The target is ribosome-binding factor A from Bacillota: MANFDRIDRISAEVTRELDRIIRDELNDPRIRGTWSIVRAEVTRDLRYCKVRISILEEEHRKGMMAALKSAAGFIRRELGKRVELRYVPEVLFELDTNIEYAAKIDRILKETEGGHDA

The starting design is an 80-residue helical minibinder: SPLTAWERYQVMMMNIFLELLTKLIRKVRNGIRTRRLIDAADELIAYMEGELKEFNPRLRRIFQRKLDKLKREWRRVKAQ

The site combines a helical stretch of the target, T97 to E113, with its strand residues V38, R39, R52, S54 and D96. Binder helix 1 runs from the strands along the hydrophobic I99, A102, I105 and L109, while helix 2 covers Y101, I108 and T112. All structures and binding effects here are computed, not measured, and may be mistaken.

Each candidate modifies the working design, the best one so far. Residues numbered above 80 belong to the target; lower numbers are the binder's unless marked otherwise.

Compared with the starting design, does W6→F/M13→F/L20→Q/N56→R improve binding?

Result: Yes, predicted binding improves. In helix 1, Q20 keeps leucine's contact with I105 and adds hydrogen bonds to D106 and the A102 backbone. F6 reaches target V38 as well as target R39, and F13 lays a ring against N98 and I99. Loop residue 56 makes no lasting contact. No substitution can be credited alone, and all four enter the working design.

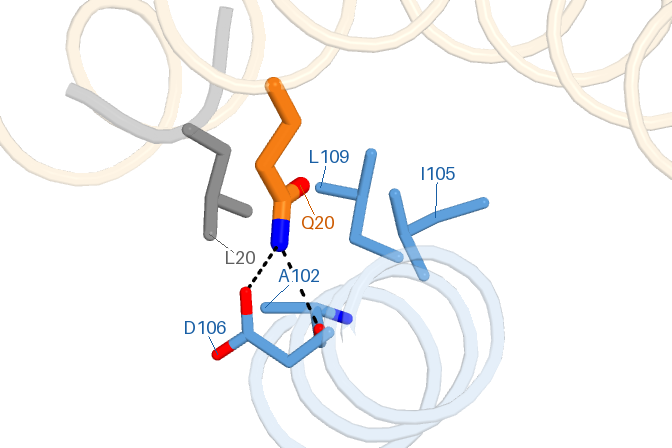
L20→Q beside target A102, I105, D106 and L109, with the old side chain gray, the new one orange and target residues blue. Throughout, dashed lines are the polar contacts of just the one model drawn; the description keeps to bonds found in a majority of the models.

Would F13→M/E19→G/K23→A/E43→D bind less well than the working design?

Result: Yes, it is predicted to bind less well and is dropped. M13 and A23 keep their predecessors' partners, but D43 in helix 2 loses the salt bridge to K104. Position 19 has no steady target contact, although glycine there could destabilize helix 1.

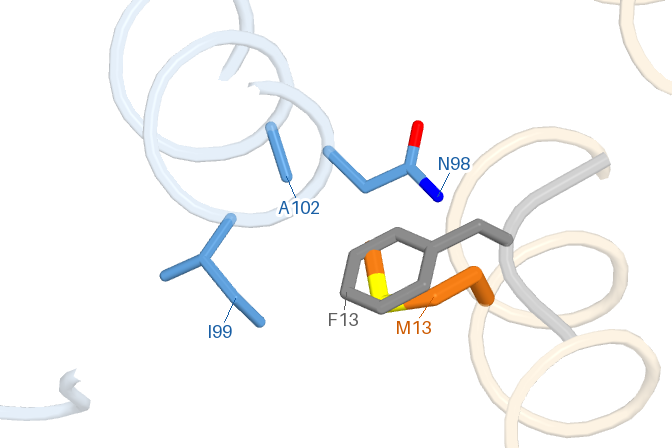
F13→M beside target N98, I99 and A102.

Might E43→D alone be expected to bind more poorly?

Result: No; predicted binding is similar, and the working design stays. The shorter aspartate loses K104 but keeps a backbone hydrogen bond with Y101. The salt bridge therefore seems dispensable, which points toward the other substitutions in the previous candidate.

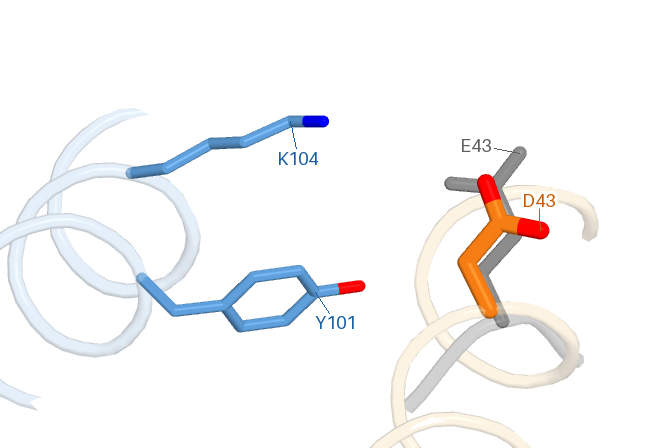
E43→D beside target Y101 and K104.

Does binding survive F13→S/L44→F intact?

Result: No, modelled binding weakens, and neither is kept. Serine leaves I99 and only grazes N98. In helix 2, F44 gains I105 but loses a backbone hydrogen bond with Y101. The added packing may not repay the surface uncovered at position 13.

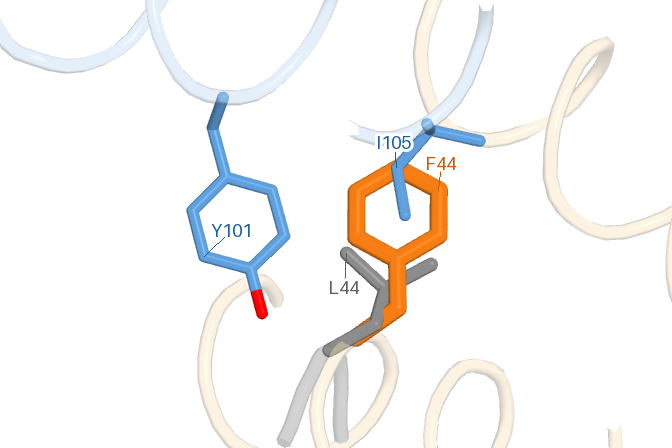
L44→F beside target Y101 and I105.

Does F6→Y/F13→M/E43→D/Q64→R compromise recognition of the target?

Result: Yes, predicted recognition suffers, so the candidate is set aside. Y6 and M13 retain the old partners, and position 64 in helix 3 stays off the interface. D43 loses K104, and E54 loses its salt bridge to target R52. Since E43→D was tolerated alone, the recurring loss of the ring at 13 is a plausible cause.

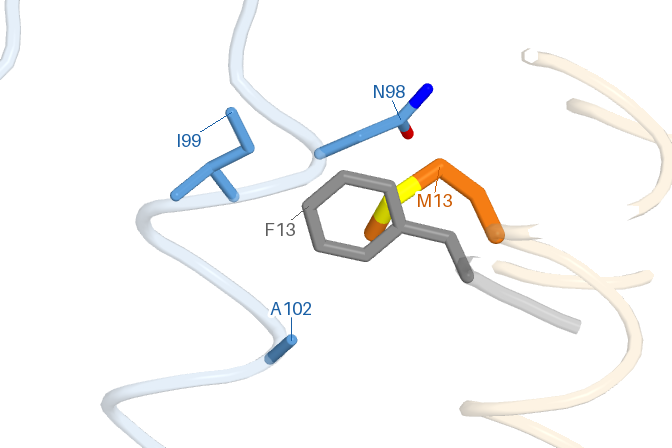
F13→M near target N98, I99 and A102.

Compared with the working design, does F13→M/N15→D/F17→Y/Y47→H improve binding?

Result: No, predicted binding declines, and nothing carries forward. Y17 in helix 1 adds hydrogen bonding to N98, while the smaller H47 in helix 2 keeps N98 and Y101 but loses T97. Position 15 has no steady partner. The new polar contacts apparently cannot offset the accompanying changes, which again include methionine at 13.

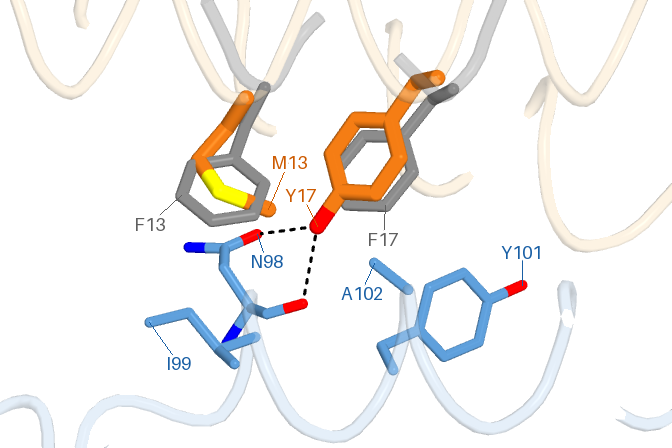
F17→Y and F13→M beside target N98, I99, Y101 and A102.

Would F13→R bind less well than the working design?

Result: Yes, weaker binding is predicted, so F13 stays. Arginine still lies against N98 and I99, although Y9 loses its packing with D96 and E43 its backbone bond with Y101. This candidate isolates position 13 and suggests that a flat aromatic ring suits the patch better than a flexible, charged chain.

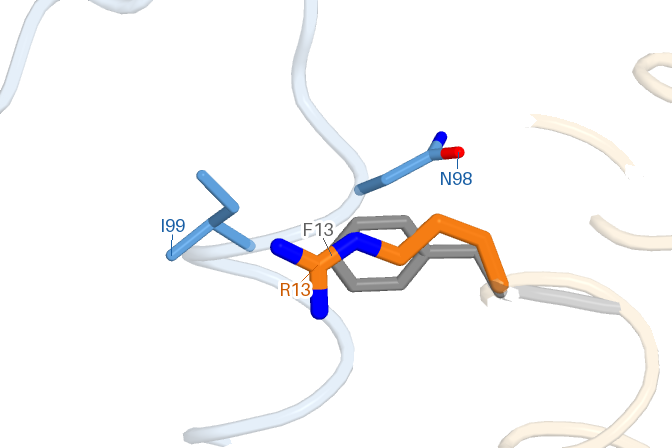
F13→R beside target N98 and I99, with the old binder overlaid on the new pose.

Might E51→Q be expected to bind more poorly?

Result: No; it is expected to bind better, and Q51 joins the working design. Both side chains merely brush N98 from helix 2. Nearby, Y47 gains packing against T97, while L44 loses its backbone bond with Y101. Removing a negative charge at the interface edge may help, but the contacts do not clearly explain the gain.

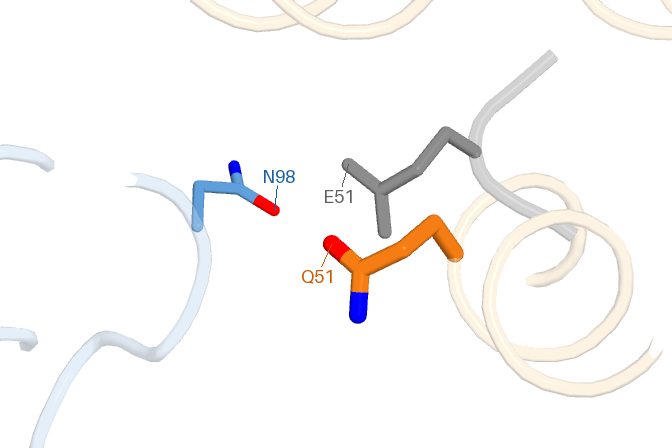
E51→Q beside target N98.

Does binding survive F6→L/L44→I intact?

Result: No, predicted binding weakens sharply, and both are discarded. L6 leaves target V38, keeps target R39 and picks up target E41 and R52, while Y9 loses N98. I44 still meets Y101 and I105. A shifted fit on the strands, or a β-branched residue straining helix 2, could be responsible.

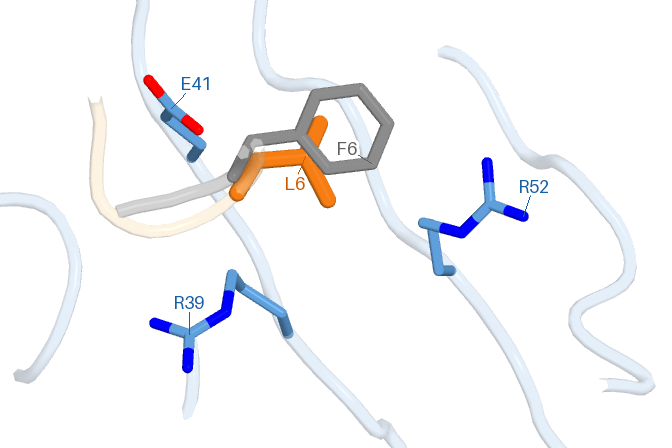
F6→L beside target R39, E41 and R52, with the old binder overlaid on the new pose.

Does T34→I/Y47→F compromise recognition?

Result: Yes, modelled recognition is poorer, and the working design stands. F47 still rests against Y101, but without the hydroxyl it loses the hydrogen bonds to T97 and N98. Loop residue I34 hardly reaches T112, with which K27 loses contact. The missing hydroxyl is the likelier cause, though it is not tested alone.

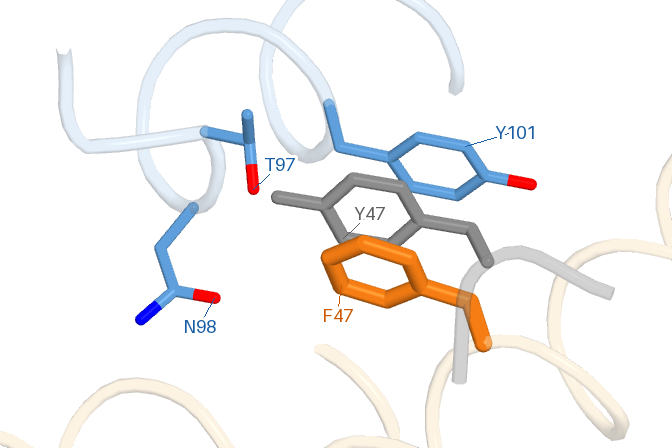
Y47→F beside target T97, N98 and Y101.

Does Y9→F/F13→L/R36→W/E54→A improve on the working design's binding?

Result: No, predicted binding declines steeply, and all are rejected. F9 cannot hydrogen bond to D96 and moves to target S36 and S54, while L13 loses I99. Helix 2 gives up the salt bridges from R36 to E111 and from E54 to target R52. These losses probably compound.

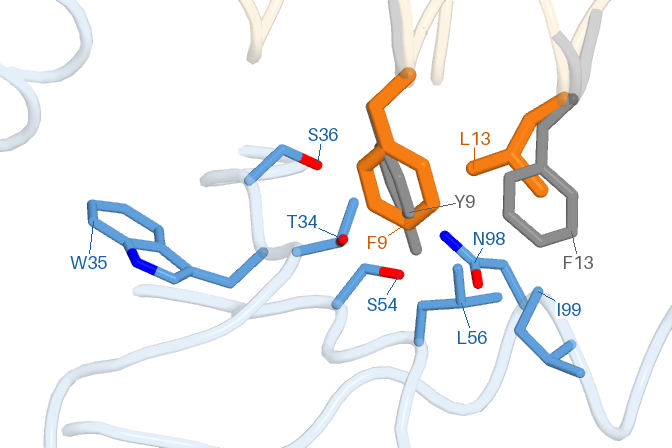
Y9→F and F13→L near target S36, S54, N98 and I99, with the old binder overlaid on the new pose.

Would R35→P/D68→N bind less well than the working design?

Result: No, it is predicted to bind about as well, and is not adopted. Neither position engages the target steadily, before or after. Proline often disrupts helices, but position 35 is at the start of helix 2, where it is probably easier to accommodate.

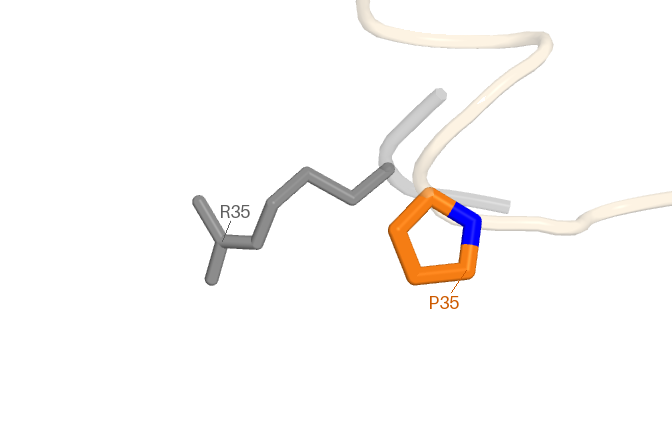
R35→P, with no target residue close enough to draw.

Might Q20→R/L24→E/R36→L/Y47→K be expected to bind more poorly?

Result: Yes, far poorer binding is expected, and the candidate is dropped. No reliable bound arrangement emerges, so its contacts are unknown. The substitutions replace the hydrogen bonding groups of Q20 and Y47, remove the partner of E111, and put a charge where L24 met hydrophobic L109. Any of these could contribute.

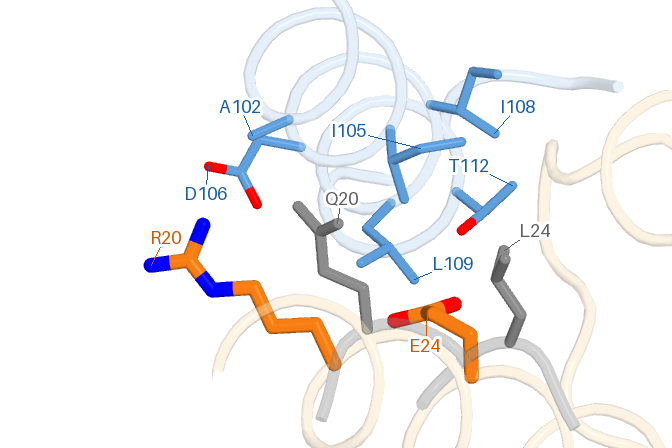
Q20→R and L24→E near target A102, I105, D106 and L109, with the variant overlaid on the earlier design's pose.

Does binding survive F6→L/Y9→M/F13→Q/I16→A intact?

Result: No, computed binding weakens greatly, and none is retained. Contact thins along helix 1: L6 loses target R39, Q13 loses I99, and A16 gives up a faint touch on A102. M9 keeps none of tyrosine's contacts, including the D96 hydrogen bond. This end of the helix appears to be an important anchor.

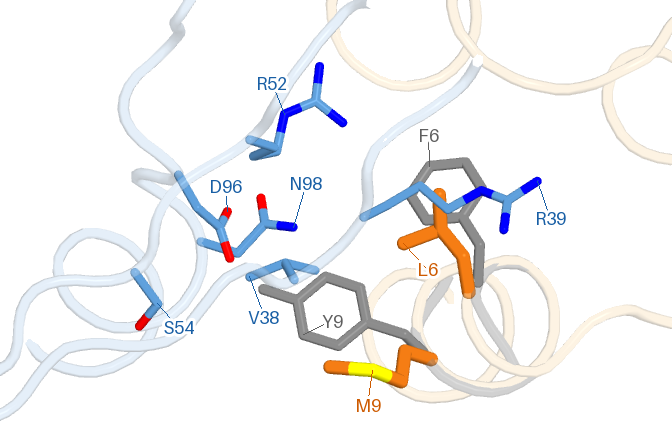
Y9→M and F6→L near target V38, R39, D96 and N98.

Does F6→P/T34→V/A40→L/E43→D compromise recognition?

Result: No, predicted recognition is about the same, so the working design stays. P6 keeps target V38 but loses target R39, D43 loses K104, and V34 has no steady partner. The larger L40 in helix 2 spans I105 as well as I108, and Y9 gains a hydrogen bond to target S54. Gains may balance losses, and an aromatic ring at 6 seems unnecessary in this combination.

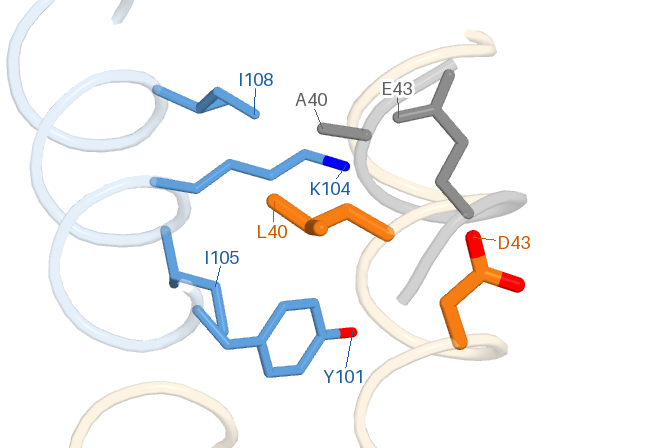
A40→L and E43→D beside target Y101, K104, I105 and I108.

Compared with the working design, does F13→W/K69→A improve binding?

Result: Yes, predicted binding improves, and both are kept. Tryptophan's larger ring system retains N98 and I99 and extends to A102, while L24 regains I105. Position 69 in helix 3 has no lasting target contact, so W13 is the likelier contributor, although the two are not separated.

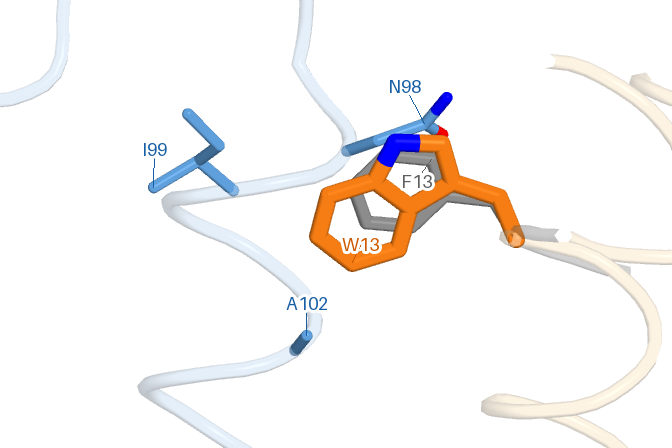
F13→W beside target N98, I99 and A102.

The best design overall carries W6→F/M13→W/L20→Q/E51→Q/N56→R/K69→A. It is predicted to bind far better than the start, with a confidently modelled interface.

Its sequence is: SPLTAFERYQVMWMNIFLEQLTKLIRKVRNGIRTRRLIDAADELIAYMEGQLKEFRPRLRRIFQRKLDALKREWRRVKAQ

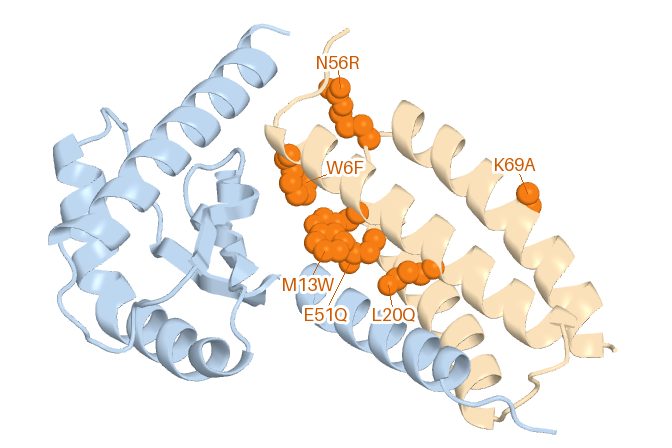
The whole final complex, with the target pale blue, the binder pale orange and side chains that differ from the start as orange spheres.

Against this target, the predictions favor a broad aromatic side chain at binder position 13, covering N98 and I99 and ideally reaching A102. They also favor tyrosines at 9 and 47, whose rings pack while their hydroxyls can bond to D96 and to T97 and N98, respectively. Farther along, the favored design has glutamine at 20 bonding to A102 and D106, and nonpolar residues at 17, 24, 37, 40 and 44 lining the target helix. Neutral glutamine is preferred to glutamate at 51. Salt bridges from R36, E43 and E54 border the interface, though the one from E43 appears optional.

The predictions disfavor small or flexible residues at 13, loss of either tyrosine hydroxyl, and new charges facing I105 and L109. Leucine at 6 appears only in candidates predicted to bind far worse. Apart from F13→R, E43→D and E51→Q, these lessons come from combined substitutions and are correspondingly less certain.